Target, a shikimate kinase from an unclassified Frankia (possibly one domain of it): MTVVLVGRSGVGKSTTANVLAELTGRALVEVGDVVRSGAVQAGRSPLDHARQVIGSGDETHFVRRAIDEVRRRGPSVIVGPRLPAELAYLRRELPPVLAIGLLLPTAQRWARIARRSSAFDPAAQAVRDEIEENWGLARTLADCDWRISTVGSPRAVVVECLRHWSRFGASAAI

Starting nanobody: EVQLVESGGGVVQPGGSLRLSCVASRIDVEDLLLAWYRQTPGNQRDWLATIVLGSITIYADSVKGRFTVSRDNAKNTVYLQMNSLRPEDTALYYCRDNFDNYWGQGTLVTVSS

Computed backbone of the complex, before any changes:
């Protein structure tokens, strides 16, 4: 079983994914790492690289590379698909997929980002949020099997993910 | 400050059983995101089982049906019951709370005839 975590920047995706992968014996595969690696090779920022690749019509480019990593490393938690086409592609290529959307109101997301980075720029973050929304991130979140608020503690979020994991496995066994 | 101490390892013949214990101090075990791991020669730790809230249990395919994780809050202890042991189950066994990134010292299980 493949677990896919979807969420806006600052929602707590990476923290949740790391703990979940450790507690389920899965590898951790971050789509953002694929984007960053390609961006370095292209001599562009990660956001600009993603915009150029997606704008060229290749909406599954980054998840195809993430799938290659899953096939090398085995069952994984995949973090950070953003487009509806990305989630749909993962469901076709790595069934069965448990997709979980993580939600946090904008003010709290931005506060978390600001805490992590002294270089936080709200105008730049607003541009990033808008670009991801134009890619269809709200639709991708709606297409997840479950949506979890990350207002609570990181521990509580992981527990809810594990509940869905347990129920998903039990349903498949019936 | 938080300590997890594993015990109950030993030498057992194939097909045998052991029960490992993980005793927590300075934290209630019910508040942990606790998992069992084992490490064989080769340096990677393998995940075995996870228990949270005392009711959510998840097992690796390699041990499903043979190993059972349980919790006793009164003793502040998590158990790993290992049945139908095989030589490939020989390893150093650890419990861990995954938020505090604390590992116990491990307890050695040897399965040999």
């Amino acid at each position: 079983m493949t677990v896919v975590l979807v969420g806006r920047s600052g929602v707590g995706k990476s923290t949740t994914a790391n703990v979940l992968a450790e507690l389920t014996g899965r590898a951790l595969v971050e789509v953002g790492d694929v984007v960053r690696s390609g961006a370095v090779q292209a001599g562009r920022s990660p956001l600009d690289h993603a915009r150029q690749v997606i704008g060229s019509g290749d909406e599954t480019h980054f998840v195809r590379r993430a799938i290659d990593e899953v096939r090398r490393r085995g069952p994984s938690v995949i973090v950070g698909p953003r487009l509806p086409a990305e989630l749909a592609y993962l469901r076709r290529e790595l069934p069965p997929v448990l997709a979980i959307g993580l939600l946090l109101p904008t003010a709290q997301r931005w506060a978390r980002i600001a805490r992590r980075s002294s270089a936080f720029d709200p105008a730049a973050q607003a541009v990033r949020d808008e670009i991801e929304e134009n890619w269809g991130l709200a639709r991708t979140l709606a297409d997840c099997d479950w949506r979890i608020s990350t207002v609570g503690s990181p521990r509580a979020v992981v527990v809810e993910c594990l509940r869905h994991w347990s129920r998903f496995g039990a349903s498949a066994a019936i | 400050e938080v300590q997890l101490v594993e015990s109950g390892g030993g030498v057992v013949q194939p097909g045998g059983s052991l029960r490992l214990s993980c005793v927590a101090s300075r934290i209630d075990v019910e508040d942990l995101l606790l998992a069992w791991y084992r490490q064989t020669p080769g340096n990677q730790r393998d995940w075995l089982a996870t228990i949270v809230l005392g009711s959510i249990t998840i097992y690796a395919d390699s041990v499903k049906g043979r190993f059972t994780v349980s919790r006793d809050n009164a003793k502040n202890t998590v158990y790993l019951q290992m049945n139908s042991l095989r030589p490939e189950d020989t390893a150093l066994y650890y419990c861990r709370d995954n938020f505090d990134n604390y590992w116990g010292q491990g307890t050695l299980v040897t399965v040999s005839s």

The site is mostly helical. It combines the target's Val19, Glu22, Leu23, Thr24 and loop residue Gly25 with its stretch from Pro154 to Ser166. Numbering runs sequentially along each chain, without an antibody scheme.

Every structure and outcome here is computed, with no experimental measurement. Each candidate changes the binder and is compared with the parent, the best design so far.

## Candidate 1

Q: Binder Leu33 contacts target Leu23, Arg155 and Val158; Phe99 meets Val19, Pro154 and Arg155; Leu53 touches Val159; and Leu32 grazes Arg155. What does p.Leu32Pro + p.Leu33Val + p.Leu53Phe + p.Phe99Leu do?

A: Predicted binding is greatly reduced, and no reliable complex emerges. Shrinking side chains 33 and 99 may leave hydrophobic gaps, but neither change is isolated.

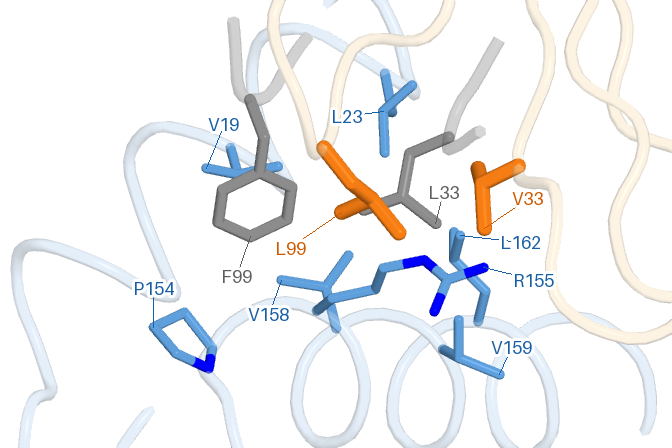
Changes p.Leu33Val + p.Phe99Leu near target Val19, Leu23 and Arg155, with old side chains gray, new ones orange and target residues blue. The close-ups each come from a single predicted structure, whose polar contacts are dashed; the text follows the consensus of the predictions, so the two can differ.

## Candidate 2

Q: Binder Asp100, in CDR3, has no consistent partner. What about p.Asp100Glu?

A: Predicted binding is essentially unchanged, so the parent stays. The longer acid only brushes target Arg155, probably too lightly to matter, and binder Ile56 leaves target Leu162.

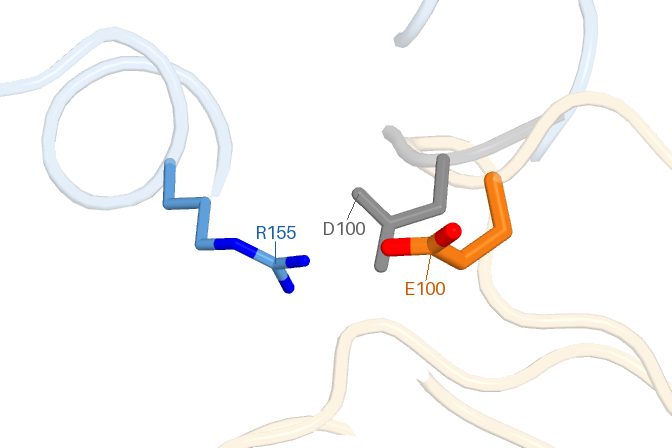
Change p.Asp100Glu beside target Arg155.

## Candidate 3

Q: Binder Asp31 makes a backbone hydrogen bond with target Arg155, and Asp97 a salt bridge. Binder Asn98 hydrogen-bonds to target Glu22 and, like Leu33, touches Leu23. How does p.Asp31Tyr + p.Leu33Val + p.Asp97Gln + p.Asn98Thr fare?

A: It badly underperforms in silico, with its placement uncertain. Removing acids near the positive arginine is one possible cause.

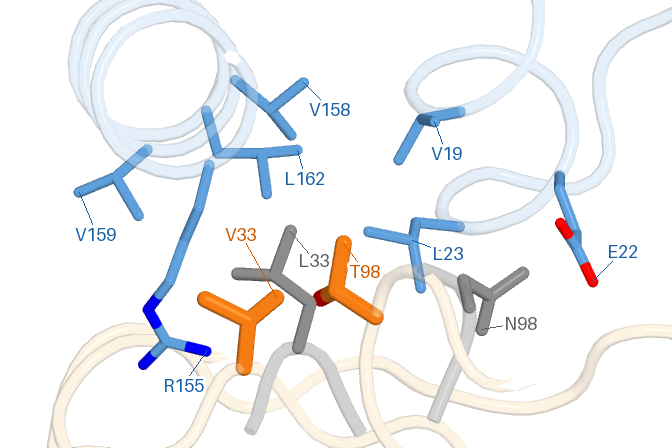
Changes p.Leu33Val + p.Asn98Thr near target Glu22, Leu23 and Arg155.

## Candidate 4

Q: What follows from p.Asn98His alone, where the asparagine meets target Glu22 and Leu23?

A: Predicted affinity holds about level, and the parent stands. Histidine keeps a hydrogen bond to target Glu22 and touches Val19. Binder Tyr37 switches from Glu22's backbone to its side chain, while binder Ile56 and Ile58 leave target Leu162. Gains and losses may cancel.

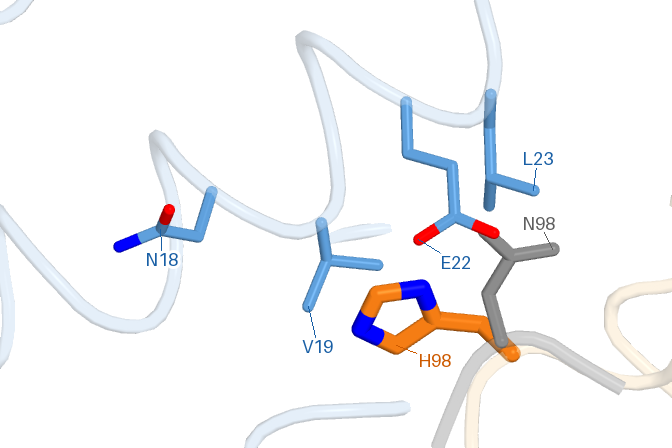
Change p.Asn98His near target Val19, Glu22 and Leu23.

## Candidate 5

Q: Binder Leu33 lies against target Leu23 and Val158, Leu53 against Val159, Ile56 against Leu162 and Arg163, and Ile58 against Leu162 and Trp165. What comes of p.Leu33Tyr + p.Leu53Phe + p.Ile56Leu + p.Ile58Trp?

A: The modelled interface deteriorates severely, leaving no trustworthy arrangement. Several added rings together may crowd the helix.

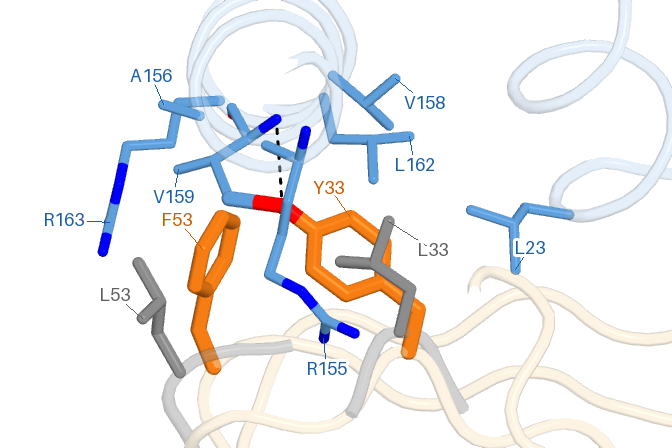
Changes p.Leu33Tyr + p.Leu53Phe near target Leu23, Val159 and Leu162.

## Candidate 6

Q: Binder Asp31 bonds to target Arg155, Leu33 contacts Leu23, Ala35 skims it, and Ile58 meets Leu162 and Trp165. What about p.Asp31Gly + p.Leu33Ile + p.Ala35Gly + p.Ile58Lys?

A: Predicted affinity decreases sharply, and docking is unresolved. Glycines may loosen the binder, and lysine brings charge to a hydrophobic patch.

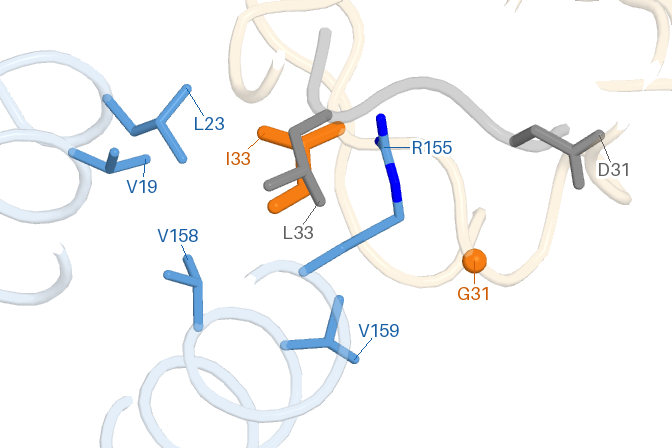
Changes p.Asp31Gly + p.Leu33Ile near target Leu23, Arg155 and Val158.

## Candidate 7

Q: Binder Thr50 touches target Leu23 and hydrogen-bonds to its backbone, with Ala35 nearby. Binder Ile58 meets target Trp165, and Phe99 covers Val19 and Pro154. What does p.Ala35Asn + p.Thr50Arg + p.Ile58Val + p.Phe99Ala do?

A: Predicted binding falls steeply, without a dependable structure. Arginine may not fit threonine's space, and the smaller residues may sacrifice packing.

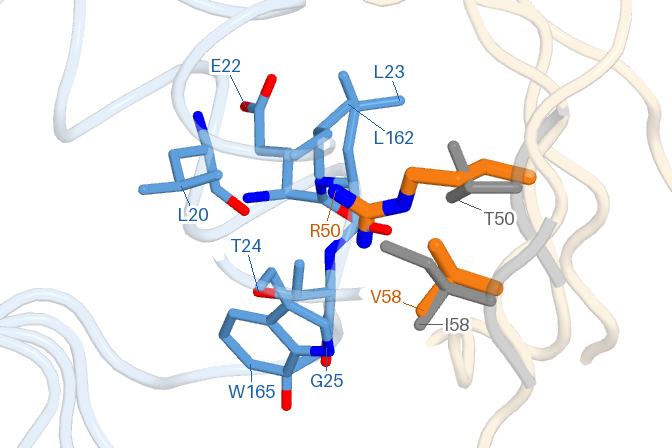
Changes p.Thr50Arg + p.Ile58Val, overlaid on the parent's pose, near target Leu23, Leu162 and Trp165.

## Candidate 8

Q: What happens with p.Thr50Ile alone, where threonine both contacts and hydrogen-bonds to target Leu23?

A: This candidate heavily underperforms in silico and cannot be placed reliably. Isoleucine is branched like threonine but bigger and without a hydroxyl, suggesting that the hydrogen bond, the compact size or both matter.

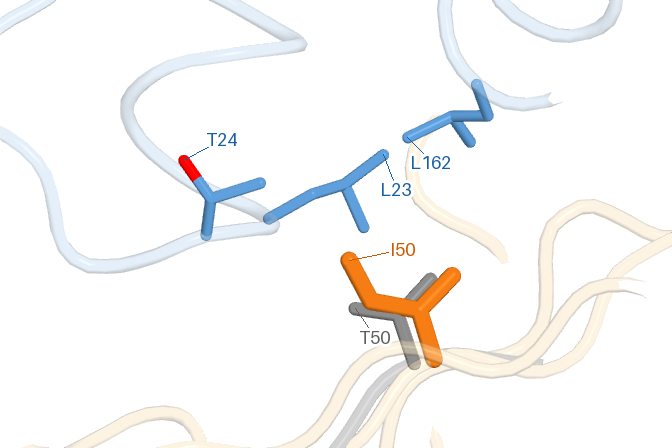
Change p.Thr50Ile near target Leu23, Thr24 and Leu162.

## Candidate 9

Q: Binder Asp31, Leu33 and Phe99 all meet target Arg155, while Ile56 contacts Leu162 and Arg163. How does p.Asp31Tyr + p.Leu33Ile + p.Ile56Asn + p.Phe99Glu fare?

A: Predicted binding is much reduced, with no convincing complex. Polar replacements at binder 56 and 99 may give up hydrophobic contact.

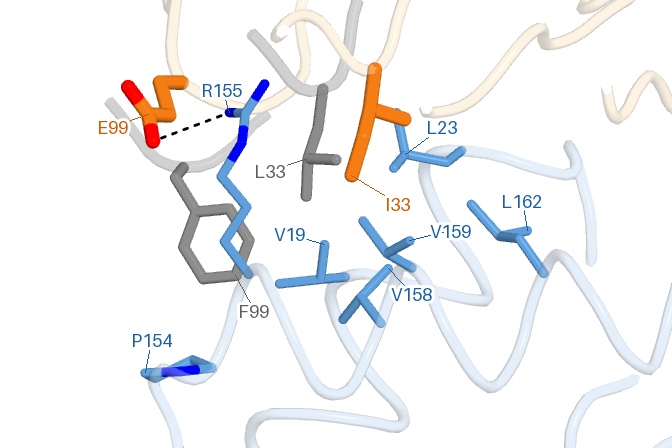
Changes p.Leu33Ile + p.Phe99Glu near target Val19, Pro154 and Arg155.

## Candidate 10

Q: Binder Asn98 hydrogen-bonds to target Glu22 and touches Leu23. What about p.Asn98Ser?

A: Predicted binding is greatly improved, and this becomes the parent. Serine keeps the Leu23 contact but drops the hydrogen bond. Binder Tyr37 now bonds to target Glu22's side chain, and binder Ile58 reaches target Thr24. Backbone hydrogen bonds involving binder Asp31, Tyr37 and Trp47 disappear.

The smaller residue may let the surfaces settle differently. Tyr37 makes the same switch with His98, however, so contacts alone do not explain the gain.

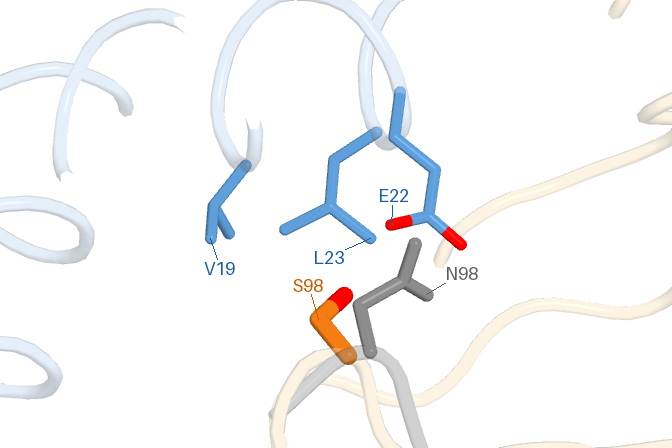
Change p.Asn98Ser near target Val19, Glu22 and Leu23.

## Candidate 11

Q: Binder Leu32 grazes target Arg155, Ile56 meets Leu162 and Arg163, Ile58 touches Thr24 and Trp165, and Phe99 covers Val19 and Pro154. What does p.Leu32Gln + p.Ile56Glu + p.Ile58Met + p.Phe99Trp do?

A: The modelled interface deteriorates drastically, its geometry left uncertain. Charge at binder 56 or bulk at 99 could be responsible.

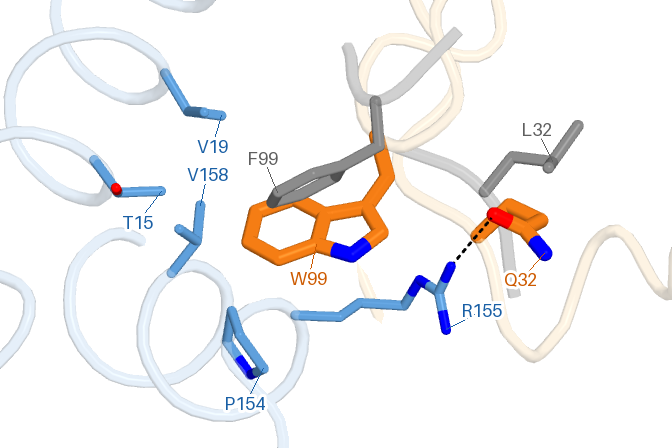
Changes p.Leu32Gln + p.Phe99Trp near target Val19, Pro154 and Arg155.

## Candidate 12

Q: Binder Asp31 now only brushes target Arg155. What follows from p.Asp31Glu?

A: Predicted affinity is roughly unchanged, and the parent remains. The backbone hydrogen bond with Arg155 returns, but apparently counts for little.

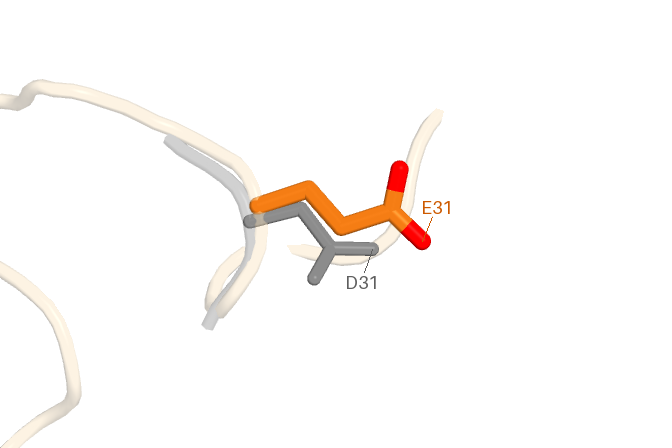
Change p.Asp31Glu, with no target residue close enough to draw.

## Candidate 13

Q: Binder Asp97 forms a salt bridge with target Arg155. What about p.Asp97Trp?

A: Predicted affinity decreases steeply, and no credible docking remains. Tryptophan removes the charge and adds bulk, so the salt bridge probably matters, though crowding may contribute.

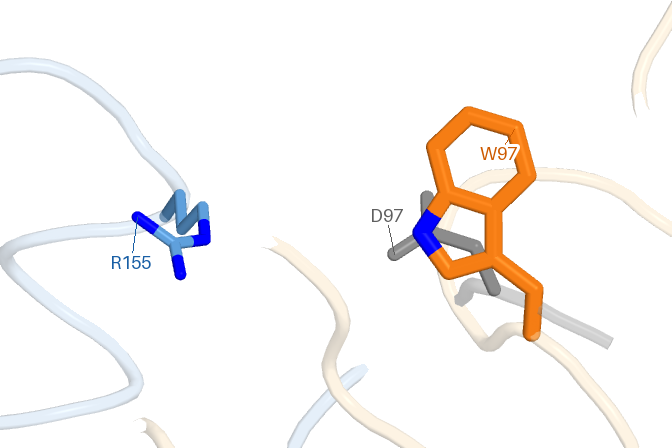
Change p.Asp97Trp beside target Arg155.

## Candidate 14

Q: Binder Leu32 skims target Arg155, Leu53 touches Val159, Ile56 meets Leu162 and Arg163, and Phe99 spans Val19, Pro154 and Arg155. How does p.Leu32Ile + p.Leu53Asp + p.Ile56Leu + p.Phe99Pro fare?

A: It underperforms by a wide margin in silico. Binder Asp53 gains a salt bridge to target Arg163, Ile32 makes a backbone hydrogen bond with Arg155, and Leu56 keeps isoleucine's partners. But binder Pro99 retains only target Val19, and Asp97 loses its bridge to Arg155. These CDR3 losses plausibly outweigh the additions.

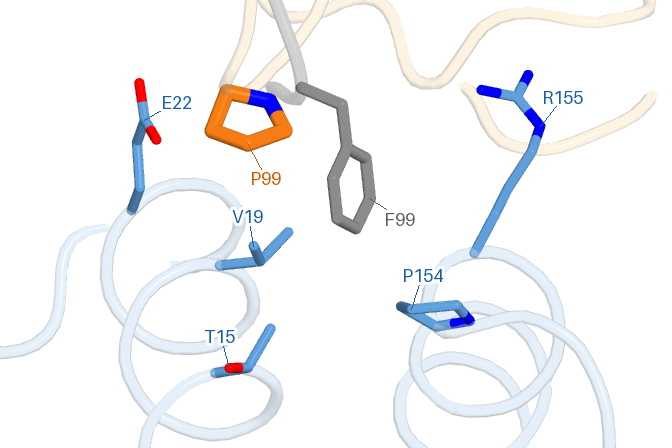
Change p.Phe99Pro near target Val19, Pro154 and Arg155.

## Candidate 15

Q: Binder Ile56 rests against target Leu162 and Arg163. What does p.Ile56Asp do alone?

A: Predicted binding is strongly reduced. Aspartate loses both partners and just grazes target Ser166, although binder Trp47 regains its bond to target Leu23's backbone. Despite the nearby arginine, this position seems to need nonpolar contact.

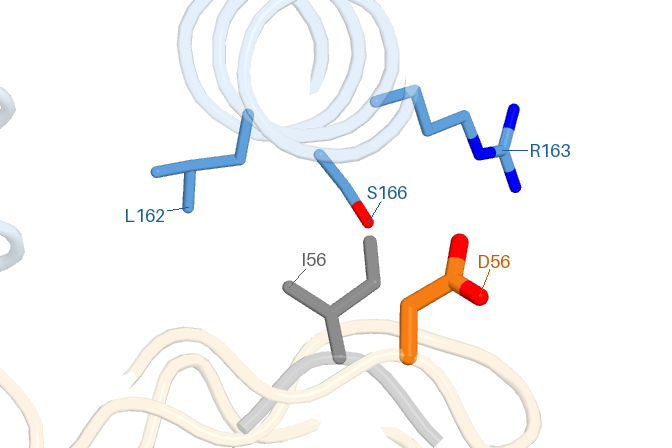
Change p.Ile56Asp near target Leu162, Arg163 and Ser166.

## Candidate 16

Q: Binder Leu53 touches target Val159, Ile58 meets Thr24 and Trp165, and binder Gly54 and Asp100 lack steady partners. What comes of p.Leu53Thr + p.Gly54Glu + p.Ile58Phe + p.Asp100Glu?

A: The modelled interface improves greatly, and all these changes are kept. Binder Phe58 spans target Thr24, Leu162 and Trp165, and Glu100 forms a salt bridge with Arg155. Binder Thr53 brushes target Arg163, while Glu54 finds no steady partner. Binder Leu33 gains target Leu162, and Ser98 trades Leu23 for Val19 and a hydrogen bond to Glu22.

Broader packing and the added bridge may cooperate, but no change earns sole credit, and p.Asp100Glu alone is neutral in the starting design.

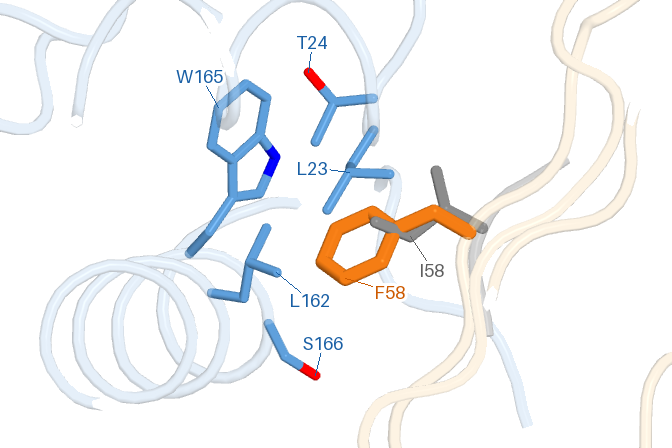
Change p.Ile58Phe near target Thr24, Leu162 and Trp165.

## The resulting design

Candidate 16 is best overall, far outperforming the start in silico with a confidently modelled interface. It carries p.Leu53Thr + p.Gly54Glu + p.Ile58Phe + p.Asn98Ser + p.Asp100Glu.

Final nanobody: EVQLVESGGGVVQPGGSLRLSCVASRIDVEDLLLAWYRQTPGNQRDWLATIVTESITFYADSVKGRFTVSRDNAKNTVYLQMNSLRPEDTALYYCRDSFENYWGQGTLVTVSS

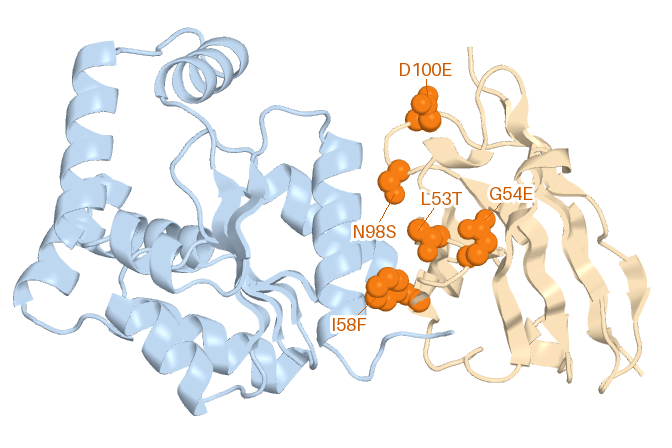
The final complex, with target pale blue, binder pale orange and side chains differing from the start as orange spheres.

## What this target wants

The predictions favor hydrophobic cover across the helices: binder Leu33 over target Leu23, Val158 and Leu162; Phe99 over Val19 and Pro154; and Val52, Ile56 and Phe58 along the stretch from Leu162 to Ser166. Every candidate altering binder 33 or 99 does far worse, though always with other changes present.

They also favor precise polar partners: acids at binder 97 and perhaps 100 for target Arg155, compact Thr50 and framework Trp47 for Leu23's backbone, and Tyr37 with a small Ser98 for Glu22. The changes they most clearly advise against are a larger nonpolar residue at binder 50, an acid at 56, and a bulky neutral residue at 97.